The target is a nuclear transport factor 2 family protein from Bacteroidota.

Target sequence: MATNTHLLKKISEEFAKGNLEFSRDYLADDVKWSILGNDTIIGKEQVLEVSKMLQLQSFPVITIKNVVSEGDFVIVESTGEAKTKNGKPYNQTYCDVFWFNNENLQEITTYLDTVLIKEALADS

Starting nanobody, numbered sequentially along the chain: QVQLQESGGGLVQSGGSLRLSCAASRNDARIFLLGWYRQAPGNQRELVASINFLGFTKYVDSVKGRFTISRDIAENTVYLQMNSLNPEDTAVYYCKGLILYRGKLGYYWGKGTQVTVSS

A model of the two together, with the target as the first chain:
């Protein structure tokens, strides 16, 4: 059960940045993506569709801050900067936890600032 | 099973305002993306504005500064506030959503609501 740490980190970083071209080949067919405050997305095609939608809708460039790995887990800390519809700063932080079954990405859990989301959704 | 329903359309004079609503028929349906589209007679349906579940928005250039899209999560409803309307905004307005319901993620269209702006 040798773990290719460099590959797992690369898969995780590319997914966090929205680079589906690289990461898609490593998604398990039954991959799960849980985003704090939302239902879990299940299945490779659904994860790819949500990820594609986010990239096309998101204007911030994701900046990787830290990547840590242990065993079959990788954690990616990142930021994304944007402005809301009223020109206010939207400076989101992300913590993505990736769990691998060998080289297959099996689970993704995304933690973020839900107060920022609530404020960004509100009609001011 | 899941339906989107638009409301708030009508007739308004140039310079006026309208607020459109799009509601999902199921409270446990999760909206990942909702876009407002419009179709004038003889034209193709075009994107006007969209908002995703993280609060990011897009607007077509012709409505920037005049239209605002927003979302009420508790009511599972997305709004389009349309200010400074002009006759070129006359169209049927449709909502389209990327919705997760009972483990199925898919795109759904509303039935449309007419907006008519008189000069």
């Amino acid at each position: 059960m040798a773990t290719n740490t460099h590959l797992l980190k690369k898969i995780s970083e590319e997914f966090a940045k929205g680079n589906l071209e690289f990461s898609r080949d490593y998604l398990a067919d039954d991959v799960k993506w849980s985003i704090l405050g939302n239902d879990t997305i299940i299945g490779k095609e659904q994860v790819l569709e949500v990820s594609k939608m986010l990239q096309l809708q998101s204007f911030p460039v994701i900046t990787i801050k830290n990547v840590v790995s242990e065993g079959d887990f990788v954690i990616v800390e990142s930021t994304g900067e944007a402005k809301t519809k009223n020109g206010k700063p939207y400076n989101q932080t992300y913590c993505d936890v990736f769990w691998f079954n060998n080289e297959n990405l099996q689970e993704i859990t995304t933690y973020l600032d839900t107060v920022l989301i609530k404020e960004a959704l509100a009609d001011s | 099973q899941v339906q989107l329903q638009e409301s708030g359309g009508g007739l308004v004079q140039s310079g006026g305002s309208l607020r459109l609503s799009c509601a999902a028929s199921r409270n446990d349906a999760r909206i990942f993306l909702l876009g407002w589209y419009r179709q004038a007679p003889g034209n193709q349906r075009e994107l006007v504005a969209s908002i995703n579940f993280l609060g990011f928005t897009k607007y077509v250039d012709s409505v920037k500064g005049r239209f605002t899209i927003s979302r009420d999560i508790a009511e599972n409803t997305v709004y389009l506030q349309m200010n400074s309307l002009n006759p070129e905004d006359t169209a049927v307005y449709y909502c389209k959503g990327l919705i997760l319901y009972r483990g199925k993620l898919g795109y759904y269209w509303g039935k449309g609501t007419q907006v008519t702006v008189s000069s």

All structures and binding outcomes here are computed predictions, not measurements.

Round 1: what does G55→Y / L98→F do? The binder's G55, in CDR2, grazes target A120 and L121, while L98, in CDR3, rests on E49 and M53.

Prediction: The modelled interaction gets much weaker. Y55 meets target I117, F98 keeps M53 but loses E49, and the nanobody shifts, pulling its I51 off target L121. Added bulk may be responsible, though neither substitution is isolated.

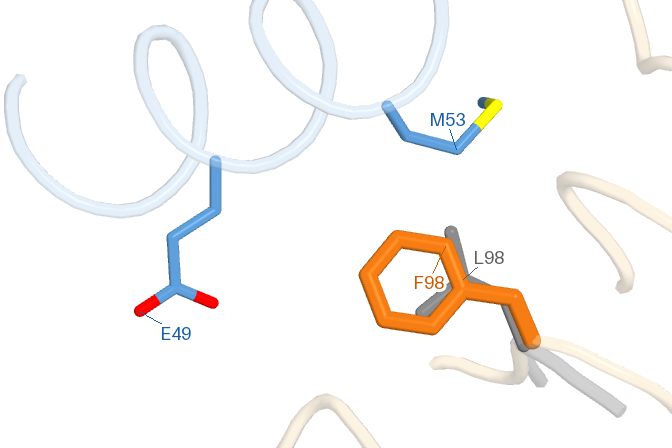
L98→F beside target E49 and M53, with the old side chain gray, the new one orange and target residues blue. Each close-up shows one of several predicted models, with close polar atoms joined by dashes; the text follows the consensus of the predictions, so the two can differ.

Round 2: how does D28→P / L33→Q fare? In CDR1, D28 brushes target D39, and L33 lies against M53 and Q57.

Prediction: Expected affinity is essentially unchanged, so the parent sequence stays. P28 makes no lasting contact. Q33 still touches M53 and hydrogen-bonds to Q57, perhaps an even trade for leucine's packing.

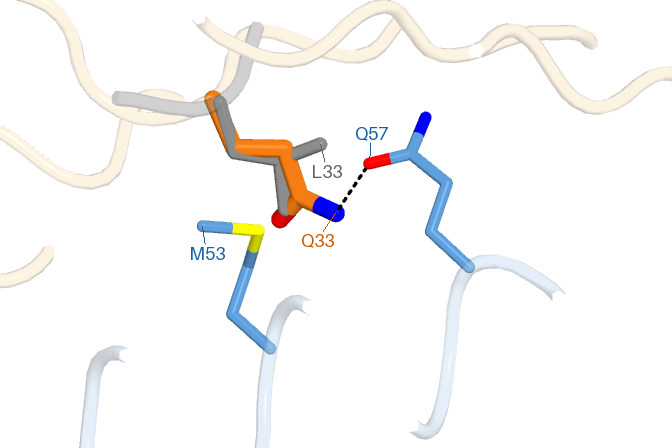
L33→Q with target M53 and Q57.

Round 3: what about G55→S alone? This CDR2 glycine sits at the edge of target A120 and L121.

Prediction: The substitution is expected to reduce affinity sharply, and no reliable binding arrangement emerges. Since even serine fares badly, the loop may need a backbone shape that glycine allows, which would also fit round 1.

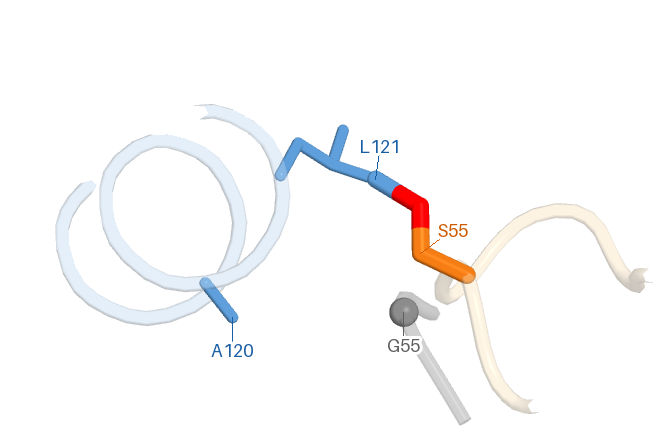
G55→S near target A120 and L121.

Round 4: what follows from D28→E / G103→L? D28 has only a glancing contact with target D39, and the backbone of G103, in CDR3, hydrogen-bonds to target Q46.

Prediction: The variant underperforms in silico. Neither new residue engages the target steadily, and the binder's L54 and R71 lose backbone hydrogen bonds to target Y90 and L121. The contacts do not reveal which substitution causes these distant losses.

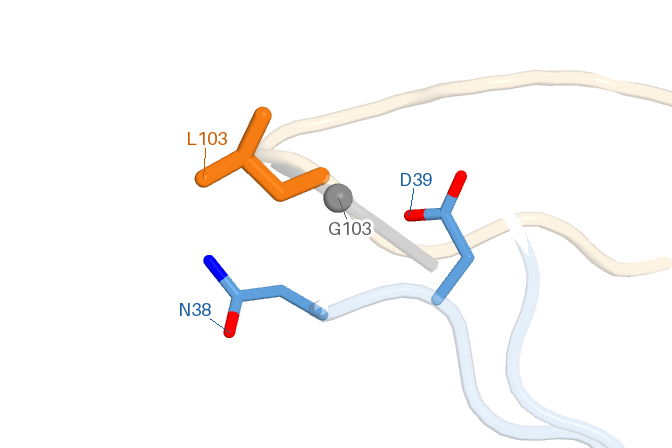
G103→L with target N38 and D39, the old binder overlaid on the new pose.

Round 5: how does the interface respond to F56→Q / Y107→W? F56, in CDR2, nestles against target P60, A82 and Y90, while Y107, in CDR3, hydrogen-bonds to E49.

Prediction: Modelled affinity falls steeply. The nanobody docks differently, with Q56 against target Q57 and F59, and W107 against E49, V50 and M53. Removing a ring from a hydrophobic patch is a plausible cause, but the larger tryptophan could contribute.

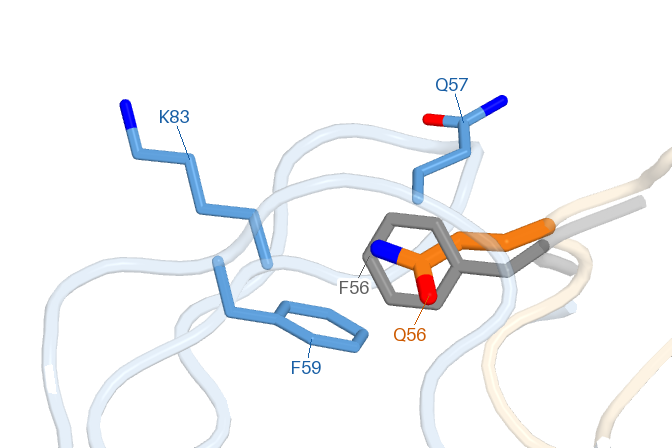
F56→Q with target Q57, F59 and K83, the old binder overlaid on the new pose.

Round 6: what happens with F32→Y / Y107→H? F32, in CDR1, contacts target I41 and V50, and Y107 bonds to E49.

Prediction: The pair is expected to enhance affinity and becomes the parent sequence. Y32 preserves the packing and adds a hydrogen bond to the backbone of target D39. H107 keeps the bond to E49, although binder L98 loses touch with that residue. Either substitution could supply the gain.

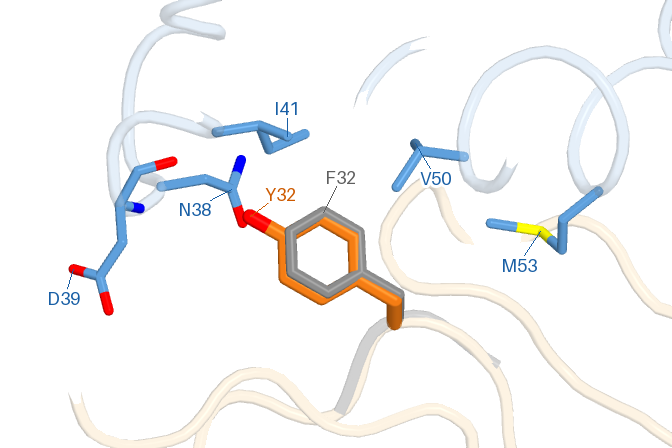
F32→Y among target N38, D39, I41, V50 and M53.

Round 7: where does Y32→F / G103→E lead? Y32 bonds to the target's D39 backbone and leans on I41 and V50, while G103's backbone bonds to Q46.

Prediction: The variant performs about like the parent sequence in silico and is not kept. F32 retains the packing without the hydrogen bond, and E103 still bonds to Q46. The tyrosine hydroxyl may matter little, or glutamate may offset its loss.

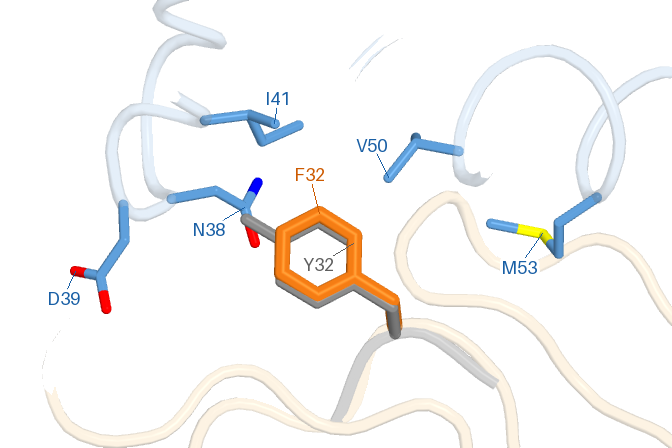
Y32→F among target N38, D39, I41, V50 and M53.

Round 8: what is the effect of Y32→L / F53→W? Y32 spans target D39, I41 and V50, and F53, in CDR2, sits among target I35, N38, M53 and L54.

Prediction: The modelled interaction weakens greatly. In a shifted pose, L32 only skims target I117 and L121, while W53 contacts target L54, Y90 and L121 and hydrogen-bonds to Y90. Binder R30 loses its salt bridge to D39. Shrinking one side chain while enlarging the other probably spoils the fit.

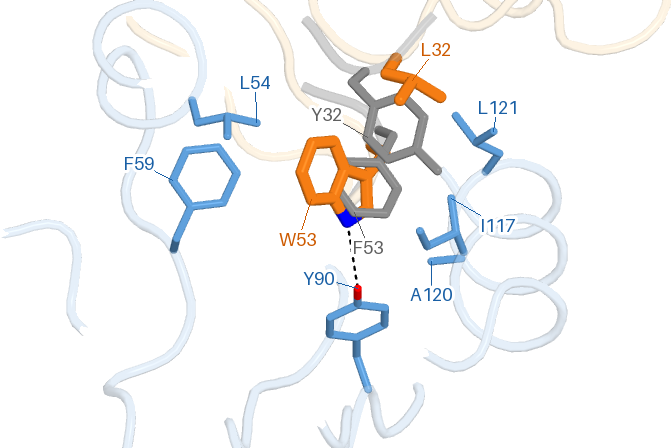
Y32→L / F53→W with target L54, F59, Y90, I117, A120 and L121, the old binder overlaid on the new pose.

Round 9: what comes of S50→T / L105→F? S50, in CDR2, hydrogen-bonds to target Q57. L105, in CDR3, touches Q46 and E49 and bonds to Q46 through its backbone.

Prediction: A large reduction in affinity is expected, and the complex has no dependable pose. Both replacements are bulkier, so crowding is possible, but no contacts are available to confirm it.

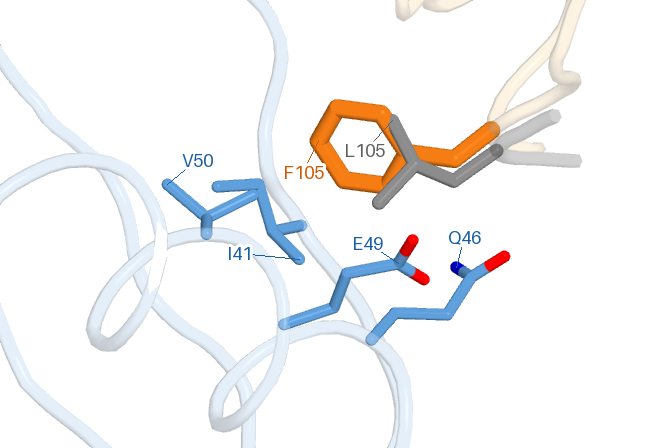
L105→F with target I41, Q46, E49 and V50, the variant overlaid on the earlier design's pose.

Round 10: what does R30→Q change? R30, in CDR1, forms a salt bridge with target D39.

Prediction: The modelled interaction gets stronger, giving a new parent sequence. Q30 settles against target N38 and D39 and hydrogen-bonds to the D39 backbone. Binder S70 and L100 also pick up target A122 and D39, respectively. A shorter, neutral amide seems to fit this loop better than a long, charged arginine.

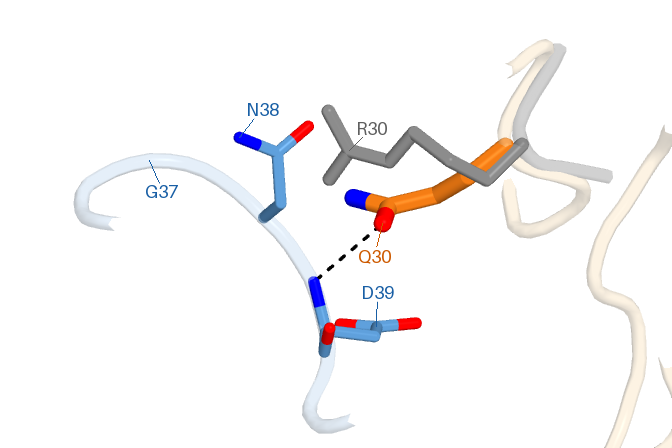
R30→Q beside target G37, N38 and D39.

Round 11: how does K58→Q / Y59→F perform? In CDR2, K58 hydrogen-bonds to the backbone of target L56, and Y59 rests against target K85.

Prediction: It outperforms the parent sequence in silico and takes its place. Q58 keeps the bond and adds contact with target Q57, while the binder's F59 stays on K85. The extra packing may help, though the two substitutions cannot be separated.

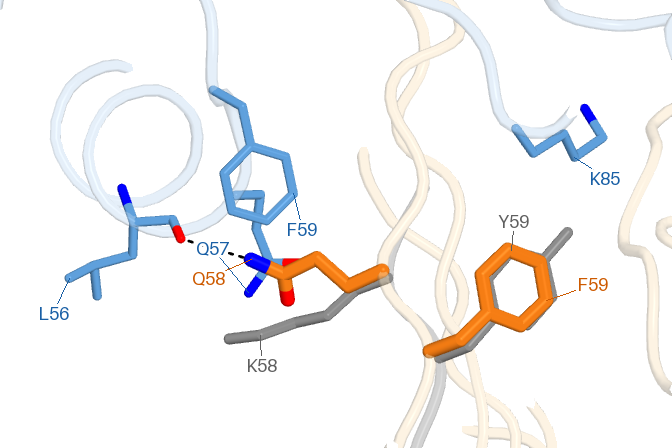
K58→Q / Y59→F with target L56, Q57, F59 and K85.

Round 12: what about L105→T? L105 now covers target Q46, E49 and V50, with its backbone bonded to Q46.

Prediction: Expected affinity drops substantially. T105 still touches Q46 and hydrogen-bonds to E49, but gives up V50 and the backbone bond. Binder Y32 also loses its bond to D39. A small polar side chain apparently cannot replace leucine's hydrophobic reach along this helix.

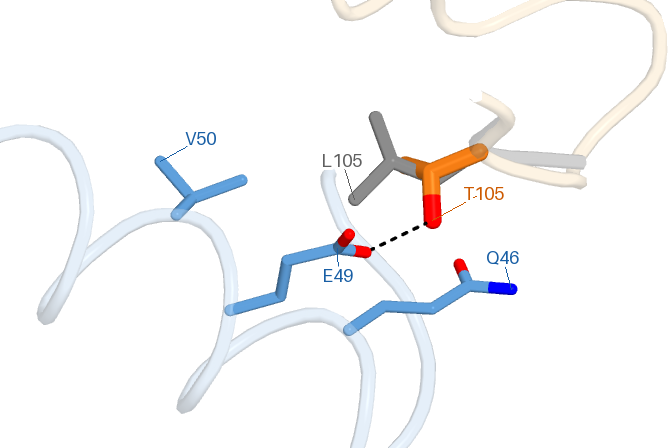
L105→T against target Q46, E49 and V50.

Round 13: what results from Q30→R / G103→L? Q30 now hydrogen-bonds to target N38 and the D39 backbone, and G103 bonds to Q46.

Prediction: The variant underperforms badly in silico. R30 restores the D39 salt bridge and bonds to the G37 backbone, while binder S70 leaves target A122. L103 keeps the Q46 bond. Losing the amide probably accounts for part of the decline, consistent with round 10.

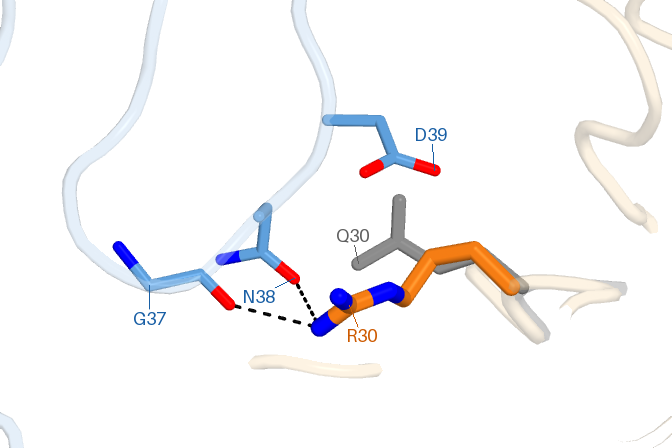
Q30→R beside target G37, N38 and D39.

Round 14: how does Q30→N / K104→H compare? Q30 grips target N38 and the D39 backbone, while K104, in CDR3, hardly reaches Q46.

Prediction: The modelled interaction holds about level, and the parent sequence stays. N30 reproduces glutamine's contacts, and H104 remains peripheral. Binder S50 loses its bond to Q57, while binder L54 and L100 gain target F59 and I41. Either amide appears to suit position 30.

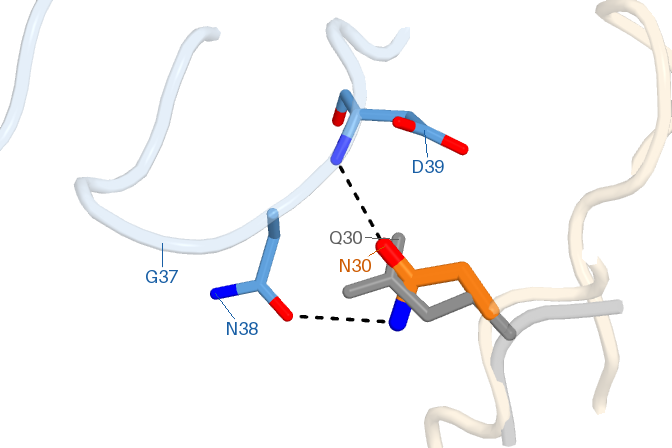
Q30→N beside target G37, N38 and D39.

Round 15: what does Q30→R / G103→E do? Q30 again starts out bonded to target N38 and D39, and G103 to Q46.

Prediction: The pair is expected to reduce affinity. R30 touches N38 and forms the D39 salt bridge, but lacks the amide's hydrogen bonds, and E103 retains the Q46 bond. The decline is milder than in round 13, suggesting that position 103 tolerates glutamate better than leucine, for reasons its contacts do not show.

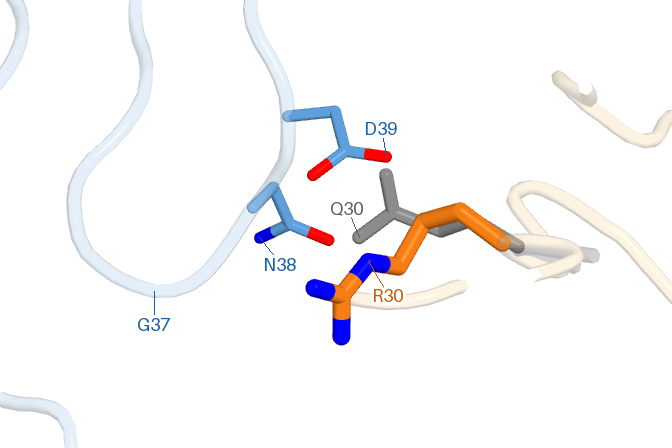
Q30→R with target G37, N38 and D39.

The best design is the parent sequence from round 11, carrying R30→Q / F32→Y / K58→Q / Y59→F / Y107→H. It far outperforms the starting nanobody in silico, with a confidently predicted interface.

Final sequence: QVQLQESGGGLVQSGGSLRLSCAASRNDAQIYLLGWYRQAPGNQRELVASINFLGFTQFVDSVKGRFTISRDIAENTVYLQMNSLNPEDTAVYYCKGLILYRGKLGHYWGKGTQVTVSS

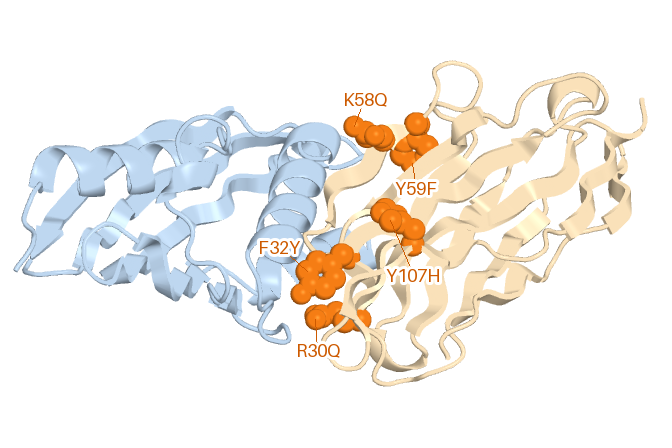
The final complex, with the target pale blue, the binder pale orange and side chains that differ from the start as orange spheres.

For this target, the predictions favor hydrophobic packing bordered by largely neutral hydrogen-bonding groups. The binder's Y32, L33, F53, L98 and L105 cover the target helix around V50 and M53, with an aromatic ring preferred at 32 and leucine at 105. Binder F56 rests on target P60, A82 and Y90, while I51, R71 and I73 hold target L121. Around this core, the predictions favor an amide at binder position 30 facing target N38 and D39, Q58 beside target L56 and Q57, and a hydrogen-bonding ring such as H107 facing target E49.

They argue against replacing the binder's G55, shrinking L105 to threonine, returning to arginine at 30 despite its salt bridge, or putting leucine at 103. Larger rings at 53, 98, 105 and 107, and glutamine at 56, also look risky, although each was tried only alongside another substitution.